# Substitutions in a nanobody designed against a DUF4377 protein

The target was a DUF4377 domain-containing protein from Dokdonia.

Target sequence: MKYKLFFFLISILAISCTADDDTEVQIRLANISEFDYTNITIRNGISYEDLEAGEVSEYQTFESSYSYMFVQLVANQDTLFIQPIDFVGESLIRGGNYTYEIEANFENNDLGSLRAILVRD

Starting nanobody, numbered sequentially along the chain: EVQLVESGGGQVETGGSLRLSCQASGSISSIYIVAWFRQRPGKEREFVATINLADGTLTYGSSVKGRFTISRDNAKSTVYLQMNSLKPEDTAVYYCYADTDRGGSWGQGTQVTVSS

Folding the sequences together gives this model.
Amino acid sequence: MKYKLFFFLISILAISCTADDDTEVQIRLANISEFDYTNITIRNGISYEDLEAGEVSEYQTFESSYSYMFVQLVANQDTLFIQPIDFVGESLIRGGNYTYEIEANFENNDLGSLRAILVRD
Amino acid sequence: EVQLVESGGGQVETGGSLRLSCQASGSISSIYIVAWFRQRPGKEREFVATINLADGTLTYGSSVKGRFTISRDNAKSTVYLQMNSLKPEDTAVYYCYADTDRGGSWGQGTQVTVSS
């Protein structure tokens, strides 16, 4: 039956259509703090599911990215932010899988802060 | 690039109201989140309100919740902060921030002064 051969070709084409873009990235978040994160939003207004302390999220796909991204989340009952300045002169990162490691810090009962680093997997 | 211009600041008595505007120009289709921050005298810049333009979610700082409202007018490329029941502790420079595909952009700020 020609449909069986056509079905196999479609499956092969579907596999070869996976994320081979020069700039397409898979980004997951890692909560590397001692605090649970809720209401997590990053660039493009994209939300991630809540992350308990030490948890890593599922990947999400983006057409391109820079190495530093906007973050808004709640940790220890405070809304915390990373607010990148414009990326004049910066290049898009290579396509691939990345983990954005996010640390909330409330040292000495100060107002909380976030730090992040993007790590290629 | 994106440019942001705040307006609507001024002097008002305790209990009064003001509406701030943040008008965006340039590559505005790349804006996904708009936020208001403020810097009170001698303090660090603090969060006031956000609007997620992708899904419409609004978030407020605890000190302004119930008194301030963030909203948008897409036709004017403008985000508003309606400030009601103003208190002397709301005296600050108010800044608009936008997250874009190419990083964030800050406005110049607009002064709000609430007198006793």

All structures and outcomes here were computed predictions, and no binding was measured.

## Trial 1: Ile33 to Val

Ile33, in the binder's CDR1, rested against the target's Gly45 and Phe70. With Val in its place, the binder was predicted to underperform the parent sequence, which was kept.

Val33 still met Phe70 but no longer reached Gly45, and the binder's Arg102 lost a hydrogen bond to target Tyr66. Valine is one carbon shorter, and in this setting the lost packing apparently went uncompensated.

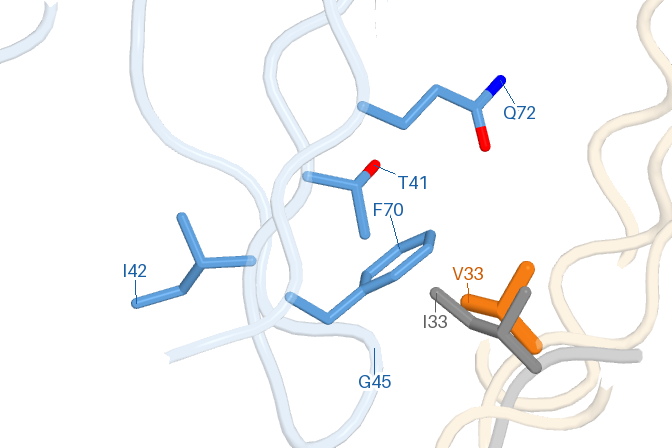
Ile33 to Val near target Gly45 and Phe70, with the old side chain gray, the new one orange and target residues blue. Dashes in these pictures mark polar contacts in a single prediction; only those that persist from model to model count as bonds in the text.

## Trial 2: Ile33 to Trp

The same isoleucine, lying against target Gly45 and Phe70, became tryptophan. The change was predicted to be strongly destabilizing for binding and was dropped.

The variant could not be placed reliably on the target. The broad indole ring was probably too large for the space.

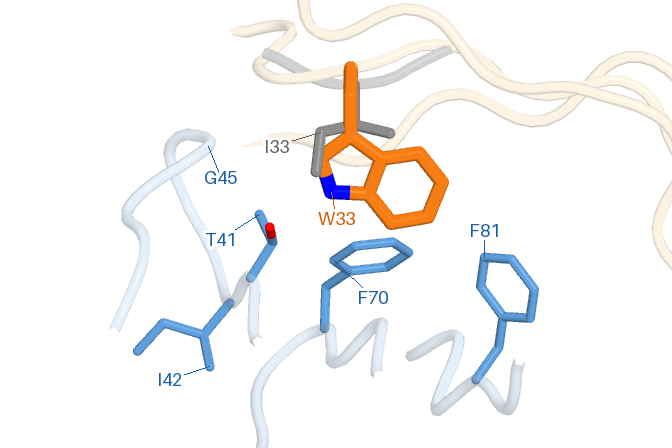
Ile33 to Trp, laid onto the parent's pose near target Gly45, Phe70 and Phe81.

## Trial 3: Tyr32 to Gly and Tyr97 to Arg

Tyr32 in CDR1 leaned on target Asn44. Tyr97 in CDR3 contacted target Phe70 and Gln83 and hydrogen-bonded to the backbone of Pro84. Honestly, the double mutant looked like a large step backward in the prediction, and the parent sequence stayed.

No dependable complex emerged. Both substitutions removed an aromatic ring from the interface, so either could have been responsible.

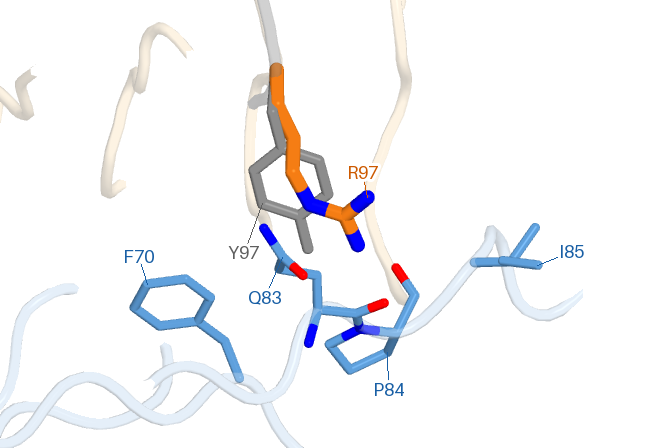
Tyr97 to Arg, laid onto the parent's pose near target Phe70, Gln83 and Pro84.

## Trial 4: Asp99 to Arg

Asp99 in CDR3 sat against target Phe70. The computed verdict on arginine there was greatly reduced binding, and it was not kept.

The binding arrangement became uncertain. Arginine reverses the charge and is much longer, and either property may have disturbed the fit beside Phe70.

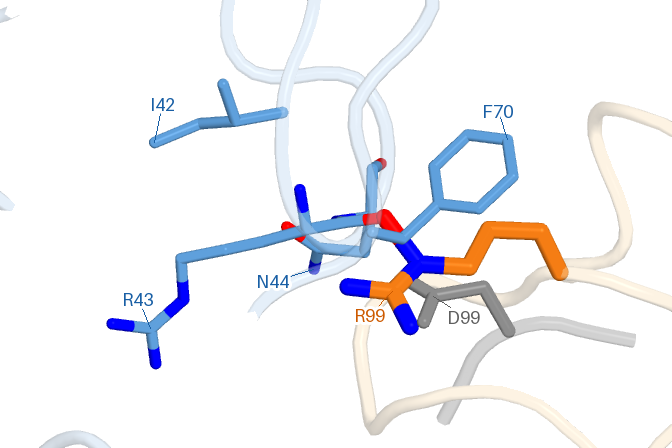
Asp99 to Arg near target Arg43, Asn44 and Phe70.

## Trial 5: Ala54 to Val and Asp55 to Asn

In CDR2, Ala54 grazed target Asn44 and Gly45, while Asp55 just reached target Ser47. With both substitutions, the binder roughly matched the parent sequence in predicted binding and did not replace it.

Val54 remained in light contact, and Asn55 brushed Gly45 and Ser47. The backbone of the binder's Asp101 gained a hydrogen bond to target Arg43, while its Arg102 lost the one to target Tyr66. These shifts may have cancelled out.

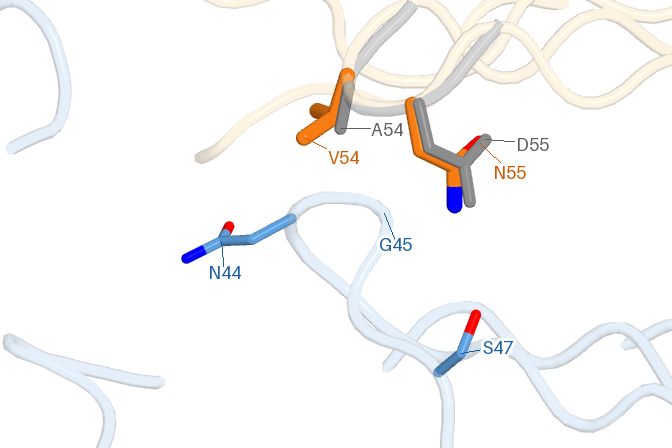
Ala54 to Val and Asp55 to Asn near target Asn44, Gly45 and Ser47.

## Trial 6: Ala54 to Thr

Ala54, with its faint contact to target Asn44 and Gly45, was changed alone to threonine. The substitution was predicted to stabilize binding, and the variant became the parent sequence.

Thr54 settled against Gly45 and hydrogen-bonded to the backbone of Asn44. Glycine leaves the target's main chain exposed, so a small branched side chain could plausibly nestle there, with the hydroxyl perhaps helping.

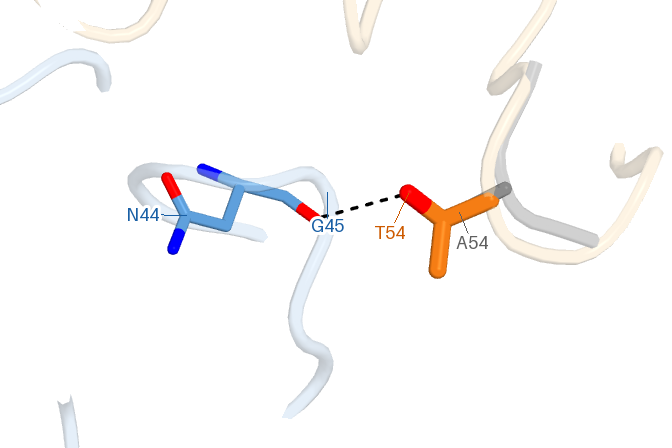
Ala54 to Thr beside target Asn44 and Gly45.

## Trial 7: Thr54 to Val and Arg102 to Lys

Thr54 held its new contacts with target Asn44 and Gly45, while Arg102 in CDR3 now only skimmed target Tyr66 and Phe87. This pair looked like an improvement in the model, and both substitutions were carried forward.

Val54, lacking a hydroxyl, only brushed Asn44 and Gly45, and Lys102 lightly touched target Ile85, Asp86 and Phe87. The binder's Gly104 gained a backbone-to-backbone hydrogen bond with Ile85. Binder Ile33, Phe37 and Thr59 lost their contacts with target Gly45, Gln83 and Gln72, respectively.

Closer main-chain pairing may have helped, but the contacts did not clearly explain the gain. The hydroxyl at position 54 was evidently dispensable here.

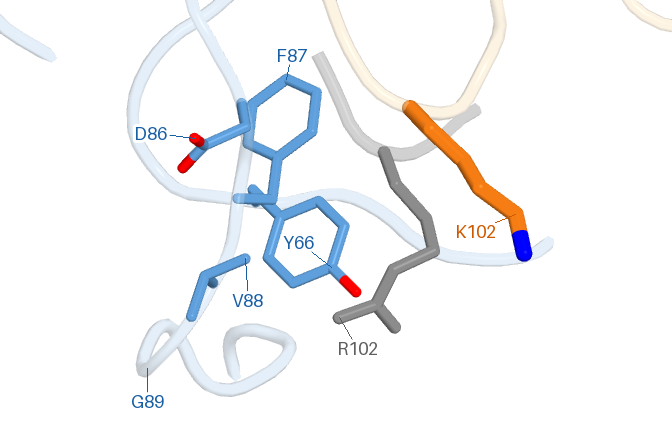
Arg102 to Lys near target Tyr66, Asp86 and Phe87.

## Trial 8: Tyr97 to Gly and Asp99 to Gly

Both CDR3 residues lay against target Phe70, and Tyr97 also met target Gln83. The verdict was a steep fall in predicted binding, so neither glycine was kept.

The model found no convincing placement. Removing both side chains probably uncovered Phe70 and made the loop more flexible.

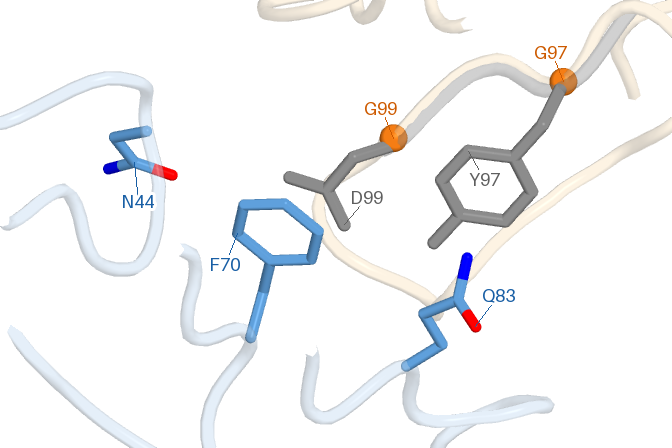
Tyr97 to Gly and Asp99 to Gly, laid onto the parent's pose near target Phe70 and Gln83.

## Trial 9: Ile33 to Val and Leu58 to Ile

Ile33 now rested only on target Phe70, and Leu58 in CDR2 had no consistent target contact. With both substitutions in place, the binder was predicted to outperform the parent sequence and replaced it.

Val33 kept Phe70, and Ile58 still made no lasting contact. The gains lay elsewhere: binder Tyr32 reached target Gly45, while binder Asn52 and Thr59 formed hydrogen bonds to target Thr41 and Asn39, respectively.

Val33 had fared worse in trial 1, but here Ile33 had no Gly45 contact to lose. The pair may have let CDR1 and CDR2 sit differently, though neither substitution could be credited alone.

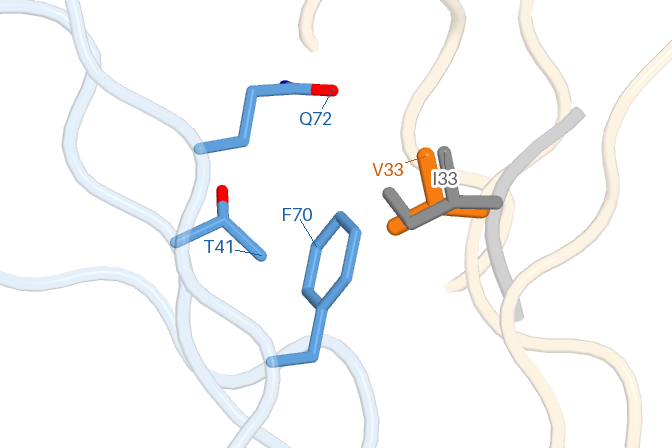
Ile33 to Val near target Thr41, Phe70 and Gln72.

## Trial 10: Tyr32 to Asn

Tyr32 covered target Asn44 and Gly45. Asparagine there was computed to be severely destabilizing for binding and was set aside.

The complex was no longer well defined. A flat ring can lie across exposed backbone, and a small amide probably could not supply that surface.

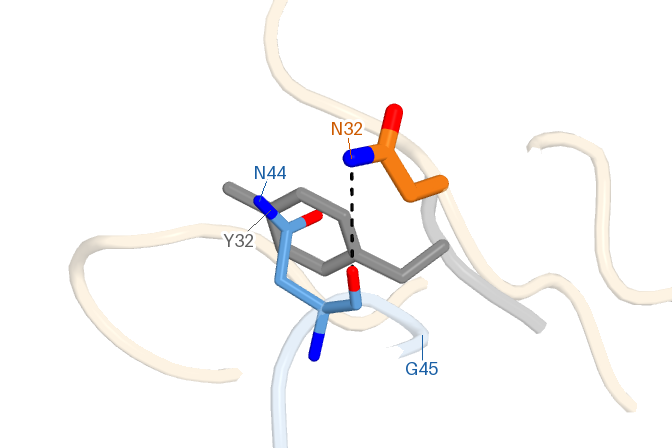
Tyr32 to Asn beside target Asn44 and Gly45.

## Trial 11: Asp99 to Met

Asp99 still abutted target Phe70. The methionine mutant looked like a major step backward in predicted binding, and aspartate stayed.

No reliable binding mode appeared, although methionine often suits aromatic neighbors. Together with the arginine result, this suggested that the position needed a short side chain, a negative charge, or both.

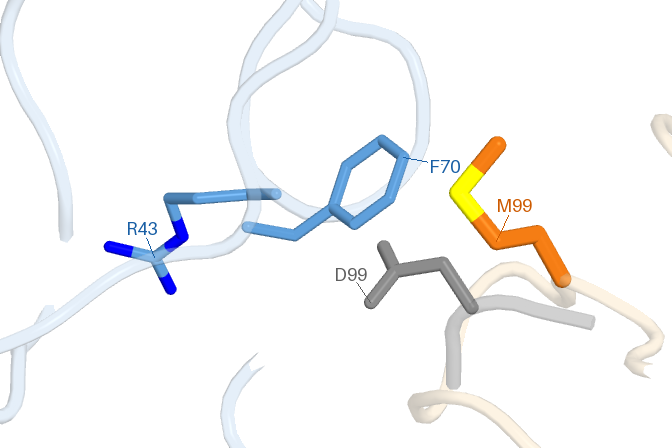
Asp99 to Met near target Arg43 and Phe70.

## Trial 12: Thr50 to His and Asp99 to Arg

Thr50 in CDR2 touched and hydrogen-bonded to target Gln72, and Asp99 met target Phe70. The modelled verdict was much weaker binding, leaving the parent sequence unchanged.

The binder's position was again unresolved. Arg99 alone had done the same in trial 4, so little could be learned about His50.

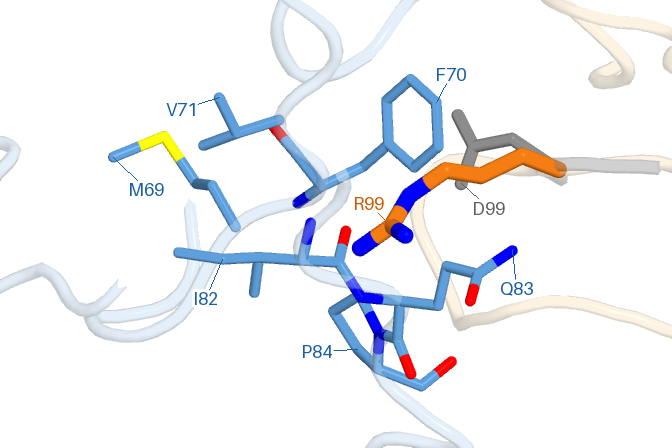
Asp99 to Arg, laid onto the parent's pose near target Phe70, Gln83 and Pro84.

## Trial 13: Val33 to Ile and Val54 to Lys

Val33 contacted target Phe70, and Val54 by now sat firmly on target Gly45. With these substitutions, the binder was predicted to fall far short of the parent sequence, which stayed.

Ile33 kept Phe70, but Lys54 found no steady partner. The contacts that binder Tyr32, Asn52 and Thr59 had gained in trial 9 disappeared. Long, charged lysine may have suited the Gly45 surface poorly, or the larger Ile33 may have shifted the loops.

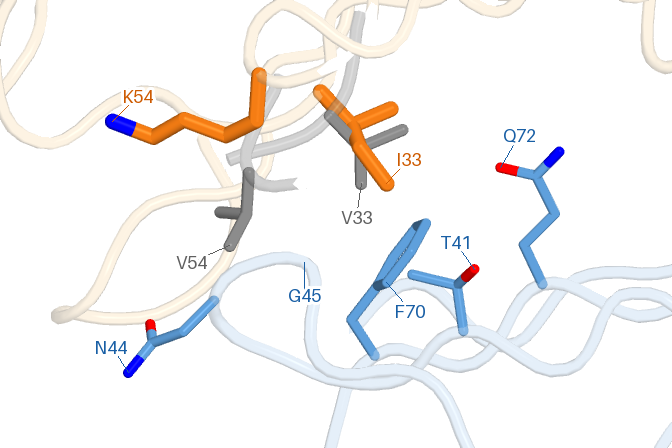
Val33 to Ile and Val54 to Lys near target Asn44, Gly45 and Phe70.

## Trial 14: Ile58 to Leu and Gly103 to Tyr

Ile58 made no persistent target contact, while Gly103 in CDR3 skirted the target's Pro84 to Phe87 stretch. The combination was predicted to destabilize binding greatly and was not adopted.

Leu58 likewise had no steady contact, but Tyr103 lay against target Ile85 and Phe87. Binder Phe37, Thr50 and Thr59 regained contacts with target Gln83, Phe81 and Gln72, respectively, while the trial 9 gains vanished. Either substitution may have moved the binder toward its earlier arrangement, and the added hydrophobic contact did not compensate.

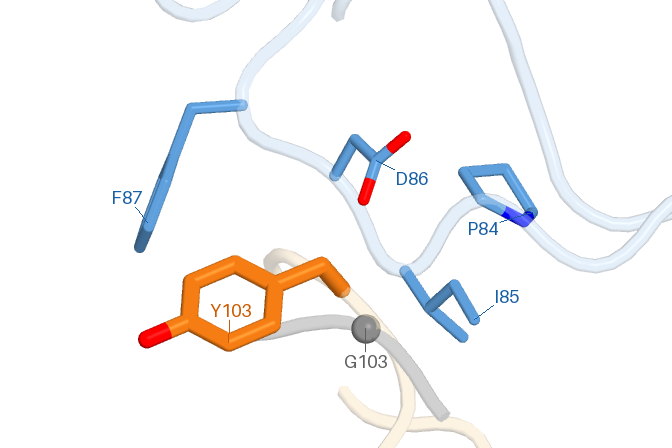
Gly103 to Tyr near target Ile85, Asp86 and Phe87.

## Trial 15: Asn52 to Asp and Gly104 to Phe

Asn52 in CDR2 rested on target Gly45 and hydrogen-bonded to its backbone, as well as to target Thr41 and Ser47. Gly104 in CDR3 paired its backbone with those of target Pro84 and Ile85. Honestly, this mutant looked far worse in the prediction, and it was discarded.

It could not be positioned with any certainty. Aspartate lacks asparagine's side-chain hydrogen-bond donor, and phenylalanine may have obstructed the close backbone approach. Either might have been enough.

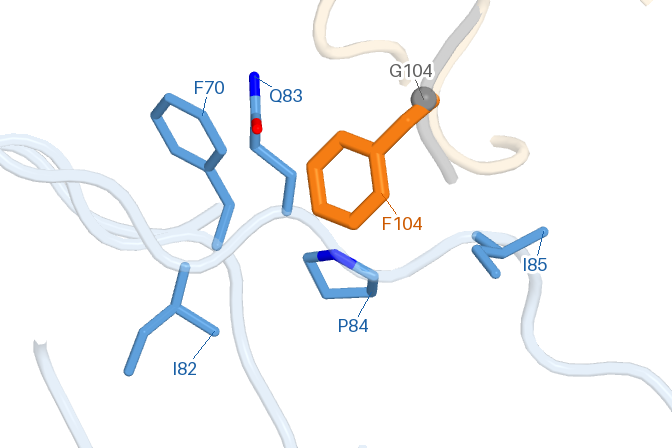
Gly104 to Phe, laid onto the parent's pose near target Gln83, Pro84 and Ile85.

## Trial 16: Val33 to Ile and Val54 to Gly

These binder valines met target Phe70 and Gly45, respectively. The verdict on the pair was sharply reduced predicted binding, and both valines stayed.

No trustworthy complex formed in the model. Glycine offered no side chain to cover Gly45, but Ile33 was shared with trial 13 and could have contributed to both outcomes.

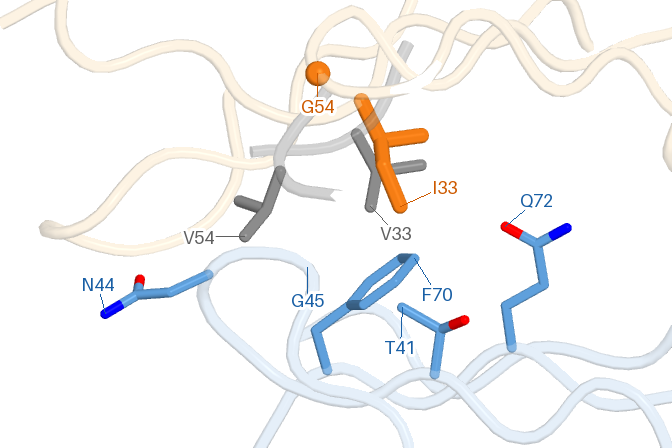
Val33 to Ile and Val54 to Gly near target Asn44, Gly45 and Phe70.

## Trial 17: Tyr32 to Val and Gly103 to Asp

Tyr32 lay over target Asn44 and Gly45, and Gly103 lightly touched target Pro84 to Phe87. With both changed, the binder was predicted to underperform the parent sequence by a wide margin, so neither change was kept.

Its placement was unclear. Losing the ring was a likely cause, given trial 10, although Asp103 might also have been repelled by target Asp86.

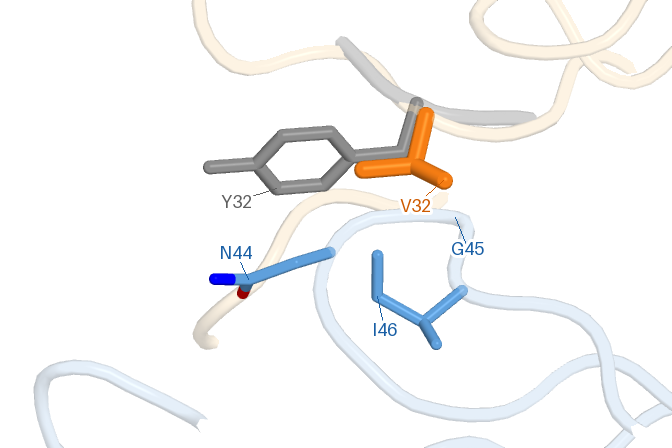
Tyr32 to Val, laid onto the parent's pose near target Asn44, Gly45 and Ile46.

## The resulting design

The best design came from trial 9 and carried Val33, Val54, Ile58 and Lys102. It was predicted to bind far better than the starting nanobody, with a confidently modelled interface.

Final sequence: EVQLVESGGGQVETGGSLRLSCQASGSISSIYVVAWFRQRPGKEREFVATINLVDGTITYGSSVKGRFTISRDNAKSTVYLQMNSLKPEDTAVYYCYADTDKGGSWGQGTQVTVSS

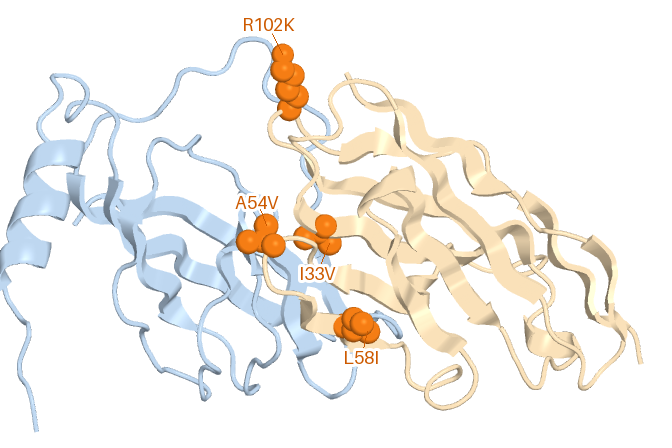
The whole final complex, with the target pale blue, the binder pale orange and side chains that differ from the start as orange spheres.

## What this target wants from a binder

Around target Phe70, the predictions favored binder Tyr97, which also met target Gln83, the short acidic Asp99, and a modest aliphatic residue at 33. Valine served best there in the final setting, alongside Ile58. At target Asn44 and Gly45, they favored a tyrosine ring at binder position 32 and a small branched residue, valine or threonine, at 54.

Small polar CDR2 residues supplied hydrogen bonds: Thr50 to target Gln72, Asn52 to Thr41, Gly45 and Ser47, Asp55 to Ser47, and Thr59 to Asn39. Binder Gly104 paired with the target backbone at Pro84 and Ile85. The framework's Phe37 and Phe47 covered target Phe81, with Phe47 also reaching Thr79, though neither was varied.

The predictions argued most directly against tryptophan at binder position 33, long side chains at 99 and loss of the ring at 32. Replacing Tyr97, Asn52, Gly103 or Gly104, or putting lysine or glycine at 54, also fared poorly, but was tested only alongside other changes. Overall, the predictions favored small adjustments that preserved the aromatic contacts and the close approach to the target's backbone.